# Minibinder design against an Aspergillus secreted antimicrobial peptide

The starting design is a 63-residue helical minibinder that sits against the strands and adjoining loops of a secreted antimicrobial peptide from Aspergillus. All structures and binding outcomes here come from computation, not experiment.

Target sequence: MKLFTIITLLASASATIVYPYTSASCGGSTVGRITSCGCTNMGANYKIKGAKLNFQKATASFYKGKNCEGVFISKASDQSCVKLPVGWSSFGSVKIHGGTC

Starting design: MDFEEVVKLIYEAQKNGDPEAFQEYVLALKKAGYKEELKKEVEKFKEEFGEEAVEWFEFLINA

Predicted complex (target, then binder):
């Protein structure tokens, strides 16, 4: 009888942390903690209207849409509250990239 | 290096959601000596993509 090995693929973790908020002013409690390198969809159960960014080398790029596609803005420093760009109703996704990723 | 062609690639990277390509093209133009021309592109970029998108573009130009 041979042991079979289950291999799981894990996303790399980033030192940069994104804290999503339903509040556009980042009031109240964050609704998550995003540290995965690569794309993370935001707001499956919520409309995300703000985010705090604890920056450590990796850039966070915030997208209007899901799946890190289309229009985006990028932040490469600490952010007490990332505000929605004009014409956005929510943040759809975030990509953490560069740096330790 | 053709400045206008790489600027088109910068705009495409922004439209297509590709920040790594965006950074690569901006830094390539800087290395090629086009820093001042890139600064002039910021105002045109702002008109199309908004002020919020300009922050990182300016950061890359001045880094």
């Amino acid at each position: 009888m041979k042991l079979f090995t289950i291999i799981t693929l894990l996303a790399s973790a980033s030192a940069t942390i994104v804290y999503p908020y339903t509040s556009a002013s980042c009031g109240g409690s964050t609704v998550g903690r995003i540290t995965s390198c690569g794309c993370t969809n935001m707001g499956a159960n919520y409309k995300i209207k703000g985010a705090k960014l604890n920056f450590q080398k990796a850039t966070a790029s915030f997208y209007k849409g899901k799946n890190c596609e289309g229009v985006f803005i990028s932040k490469a420093s600490d952010q007490s509250c990332v505000k929605l760009p004009v014409g956005w109703s929510s943040f759809g996704s975030v990509k953490i990239h560069g740096g330790t990723c | 290096m053709d400045f206008e062609e790489v600027v088109k690639l910068i705009y495409e990277a922004q439209k297509n959601g590709d920040p790594e390509a965006f950074q690569e093209y901006v830094l390539a133009l800087k290395k090629a000596g086009y820093k001042e021309e890139l600064k002039k592109e910021v105002e045109k970029f702002k008109e199309e993509f908004g002020e919020e998108a300009v922050e990182w573009f300016e950061f890359l130009i001045n880094a």

Binder Q14, in helix 1, rests on target F72 and hydrogen-bonds to its backbone. In the next loop, the backbone of binder G17 hydrogen-bonds to target Y63 and G70. From helix 2, binder P19 lies against target S61, F72 and H97, while binder E20 pairs with target K95. Helix 4 sets E52 on target P85, E55 against target K75, F59 on target A76, and W56 across target T59, F72, S74 and H97.

Each mutant is built on and compared with the incumbent, the best design so far. All replacements are in the binder.

1. F59Y leaves predicted binding about the same. Either ring at this helix 4 position rests on target A76, and the added hydroxyl finds no apparent partner. The starting design remains the incumbent.

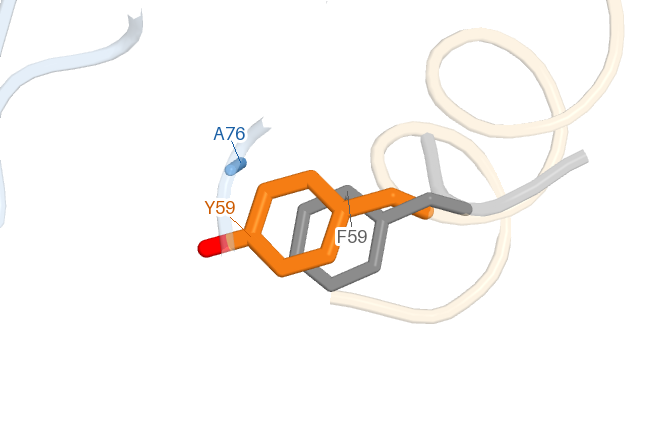
F59Y beside target A76, with the old side chain gray, the new one orange and the target blue. These views use one predicted model apiece and draw its polar contacts as dashes; some don't hold up in repeat predictions, and the text doesn't count them.

2. E20N is predicted to weaken binding greatly. Glutamate forms a salt bridge with target K95 and leans on target H97, whereas the shorter, neutral asparagine only hydrogen-bonds to H97. That bond probably cannot make up for the lost charge pair.

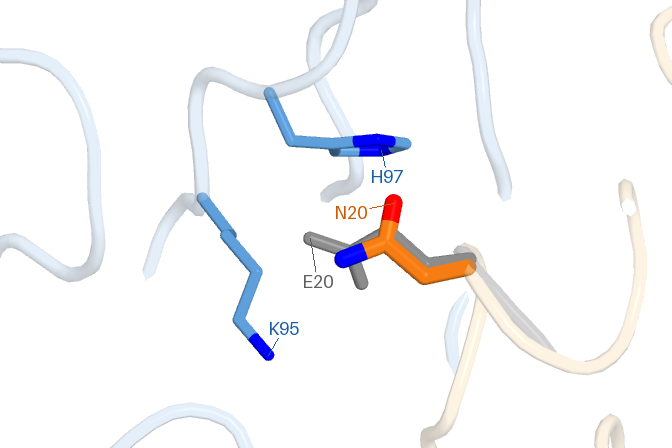
E20N with target K95 and H97.

3. A53H comes out ahead in the prediction and becomes the incumbent. The helix 4 alanine only grazes target F72 and I73. Histidine reaches target V71 and I73 and hydrogen-bonds to the F72 backbone, so its polar ring seems to suit a hydrophobic patch with exposed backbone. Binder F22 and F49 also gain contact with target F72 and V71, respectively.

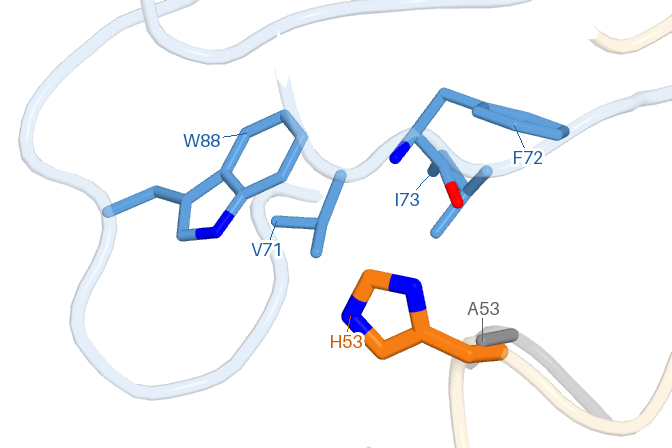
A53H with target V71, F72, I73 and W88.

4. W56F is about level by the score and is not kept. The smaller ring stays on target T59 and S74 but gives up F72 and H97, suggesting that tryptophan's extra reach is dispensable.

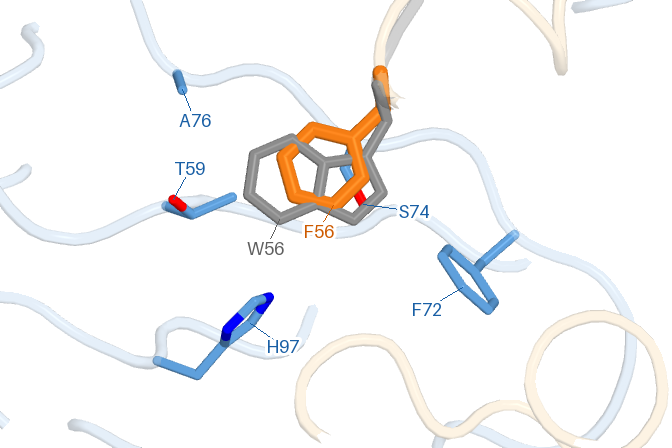
W56F with target T59, F72, S74 and H97.

5. G17Q/F49W is a far poorer predicted binder, with no reliable placement on the target. In the incumbent, the loop glycine bonds to target Y63 and G70, and F49 in binder helix 3 touches target V71. Either larger residue could be responsible.

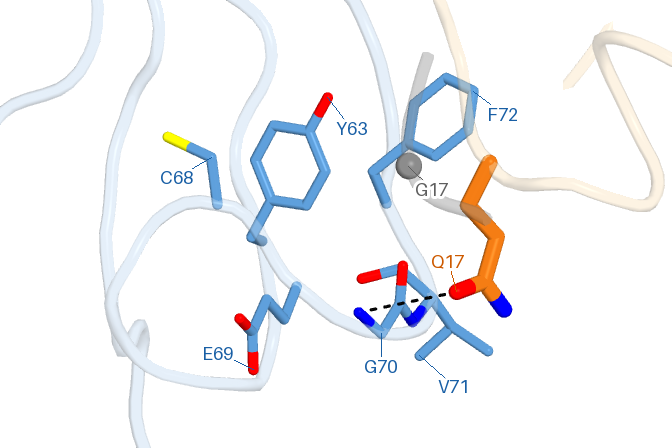
G17Q with target Y63 and C68 through F72.

6. G17M falls far behind in the prediction, and its bound position is uncertain. Glycine reaches target Y63 and G70 through its backbone, so a side chain may crowd that approach or disfavor the loop's shape.

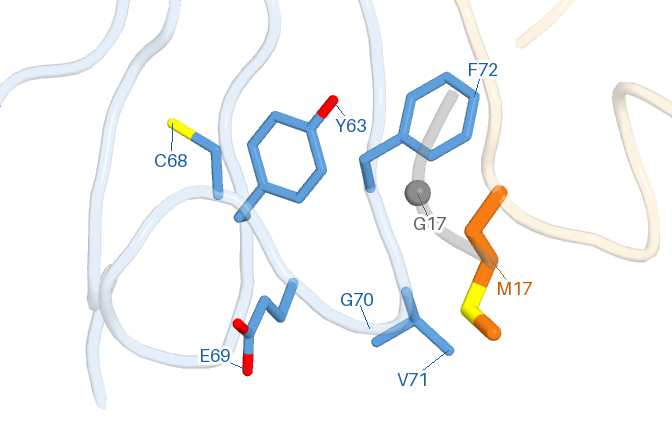
G17M with target Y63 and C68 through F72.

7. Q23I/F59Y is far inferior by the score. In helix 2, glutamine has no lasting target contact and isoleucine just brushes target H97, while the ring at binder position 59 stays on target A76. These contacts do not explain the drop.

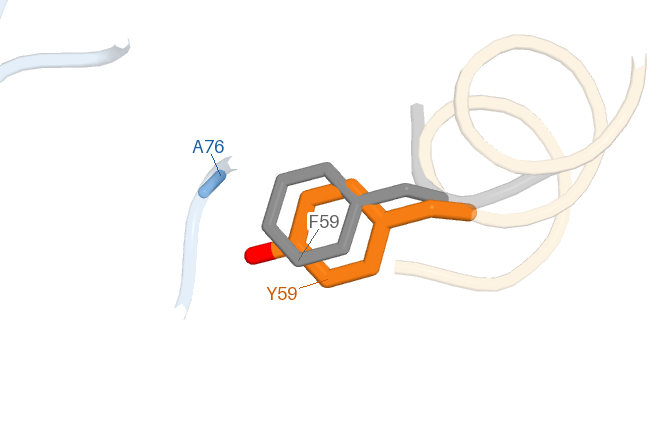
F59Y beside target A76.

8. P19F is predicted to weaken binding sharply, leaving no dependable model of the complex. The incumbent's proline nestles among target S61, F72, K95 and H97. Phenylalanine may be too bulky there, and it lacks proline's backbone constraint.

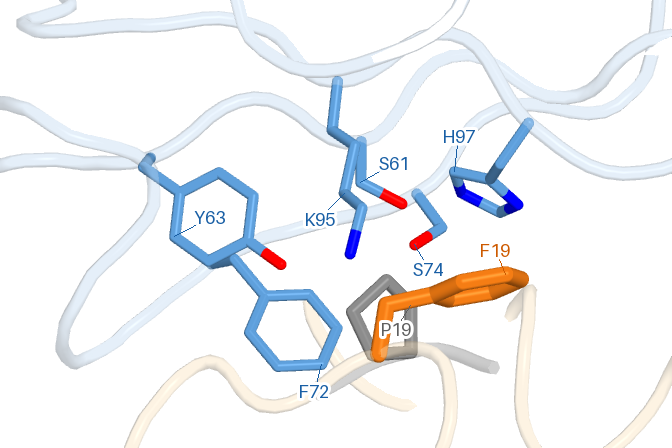
P19F with target S61, F72, K95 and H97.

9. P19S/W56E comes out far behind in the prediction and cannot be placed with confidence. Both original rings lie against target F72 and H97. Polar replacements plausibly cover that surface poorly, though this mutant cannot separate their effects.

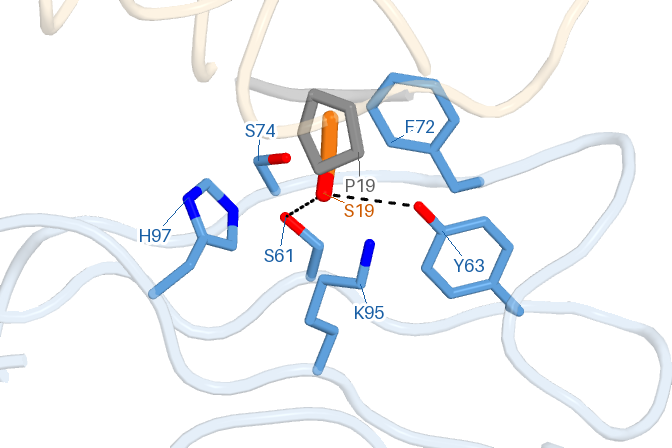
P19S with target S61, F72, K95 and H97.

10. W56N is a much poorer predicted binder, without a trustworthy bound arrangement. Tryptophan spans target T59, F72, S74 and H97. Since phenylalanine is tolerated, the small amide probably lacks the broad nonpolar face needed here.

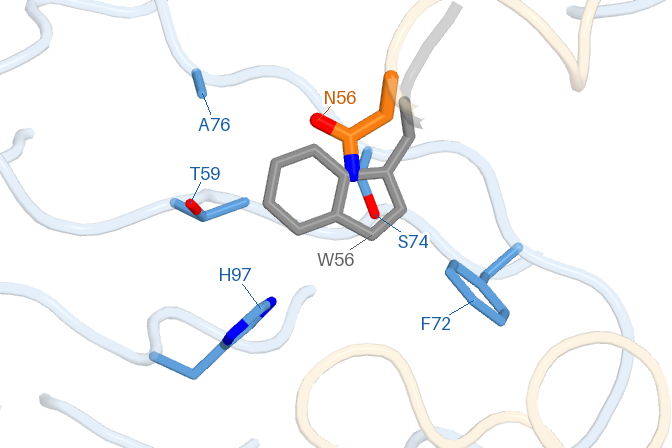
W56N with target T59, F72, S74 and H97.

11. Q14L/D18F is far inferior by the score, and its contacts are uncertain. Leucine cannot make glutamine's side-chain hydrogen bond to the target F72 backbone. Phenylalanine adds bulk where the loop aspartate only skims target Y63 and F72. Either change may matter.

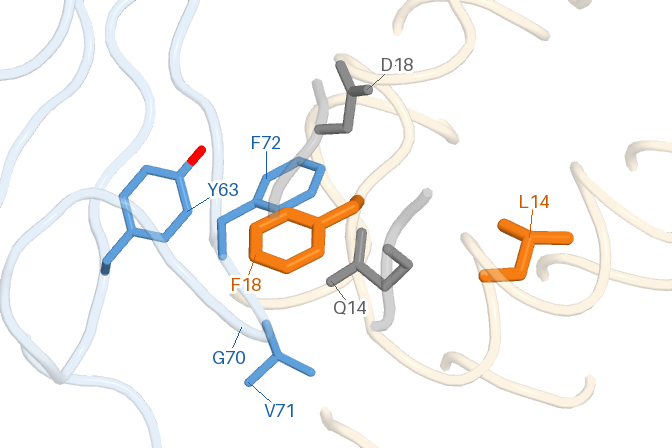
Q14L/D18F laid onto the incumbent's pose, with target Y63, G70, V71 and F72.

12. G17P/D18P is predicted to weaken binding severely, and no clear docking emerges. Consecutive prolines restrict the backbone and remove its amide hydrogens, which could disrupt the loop's bonds to target Y63 and G70.

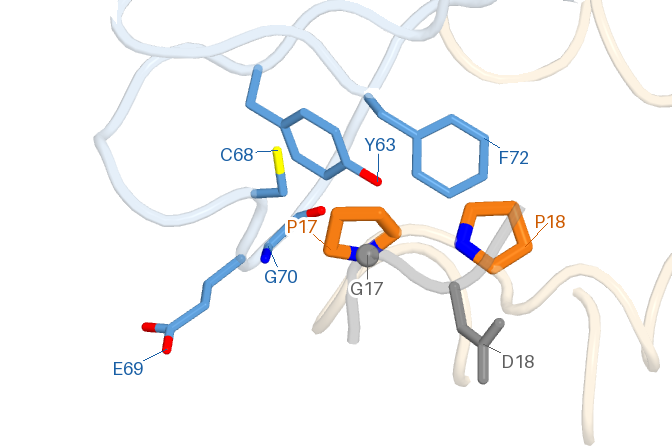
G17P/D18P laid onto the incumbent's pose, with target Y63, C68, E69, G70 and F72.

13. G17H lands far behind in the prediction, again with an unresolved position on the target. Histidine fares like the chemically different methionine, suggesting that the approach to target Y63 and G70 depends on glycine's size or backbone freedom.

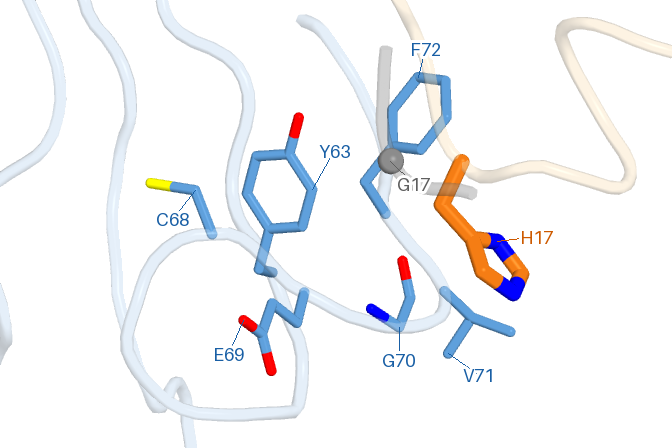
G17H with target Y63 and C68 through F72.

14. P19S is a far poorer predicted binder and has no reliable fit, even with binder W56 intact. Small serine and large phenylalanine both fare badly, so proline's compact, rigid ring seems particularly suited to the surface around target F72 and H97.

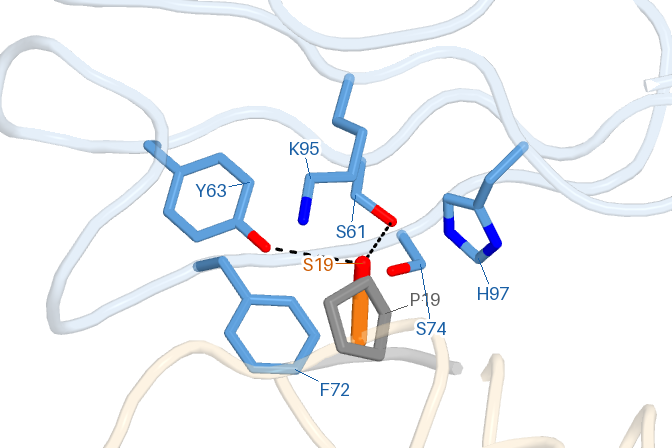
P19S with target S61, Y63, F72, S74, K95 and H97.

15. W56T is much inferior by the score and yields no convincing complex. Threonine is probably too short to replace an aromatic ring against target T59 and S74, and its branched side chain is less favorable in a helix.

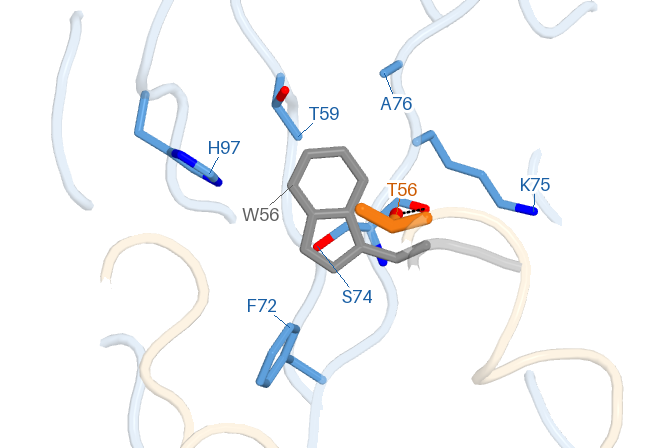
W56T with target T59, F72, S74 and H97.

16. N16K/W56F is predicted to strengthen binding, and both replacements join the incumbent. At the end of helix 1, asparagine hardly meets target E69 and G70, whereas lysine makes a backbone-to-backbone hydrogen bond with G70. Phenylalanine keeps target T59 and S74. W56F alone is neutral on the same background, which points to N16K or the combination. The new bond suggests a backbone adjustment more than a charge effect.

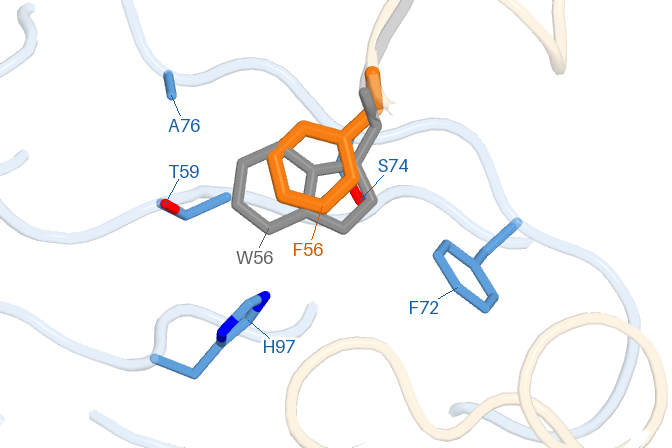
W56F with target T59, F72, S74 and H97.

17. Q23I makes little difference to predicted binding and is not kept. Isoleucine again adds only a glancing contact with target H97. Both replacements in mutant 7 are thus neutral singly, although on other backgrounds, so tolerance need not carry over to a combination.

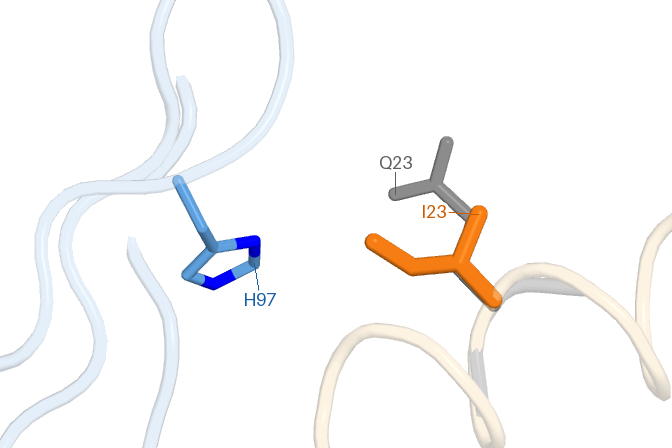
Q23I beside target H97.

18. A13S/H53N comes out far behind in the prediction. Binder position 13, in helix 1, scarcely reaches target F72 with either residue. Asparagine loses histidine's packing on target V71 and I73 and its bond to the F72 backbone. Binder K16 and G17 also lose their bonds to target G70, and binder F22 leaves target F72. H53N is the likelier cause, but it is not tested alone.

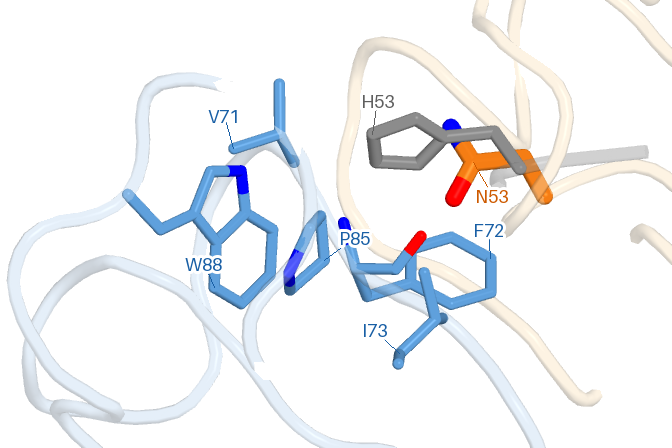
H53N with target V71, F72, I73, P85 and W88.

19. V54A is a better predicted binder and becomes the incumbent. Neither residue at this helix 4 position holds a contact with the target, and binder E52 stops packing against target V86. The contacts leave the gain unexplained.

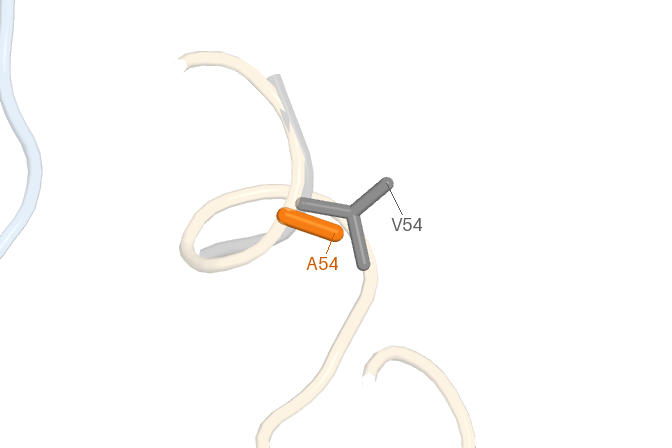
V54A, with no target residue close enough to draw.

The best design overall is N16K/A53H/V54A/W56F, a far better predicted binder than the start, with a confidently modelled interface.

Final design: MDFEEVVKLIYEAQKKGDPEAFQEYVLALKKAGYKEELKKEVEKFKEEFGEEHAEFFEFLINA

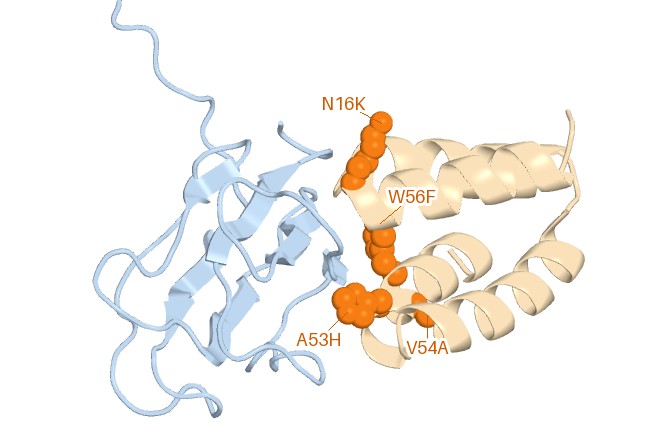
The final complex, with the target pale blue, the binder pale orange and side chains that differ from the start as orange spheres.

The predictions favor a binder that packs around target F72 and hydrogen-bonds to the nearby backbone. They favor glycine at binder position 17 for the approach to target Y63 and G70, proline at 19 against target S61, F72 and H97, and glutamate at 20 opposite target K95. Histidine suits binder position 53, where in the final model it meets target V71, I73 and W88 and bonds to the F72 backbone. Binder position 56 calls for an aromatic ring over target T59 and S74. Phenylalanine there is favored together with lysine at 16, and alanine is preferred to valine at 54.

Binder Q14, F22, F49, E52, E55 and F59 complete the modelled interface, though their individual importance is not established. The predictions argue against adding a side chain at binder position 17, replacing the proline at 19, removing the charge at 20, or putting a small polar residue at 56.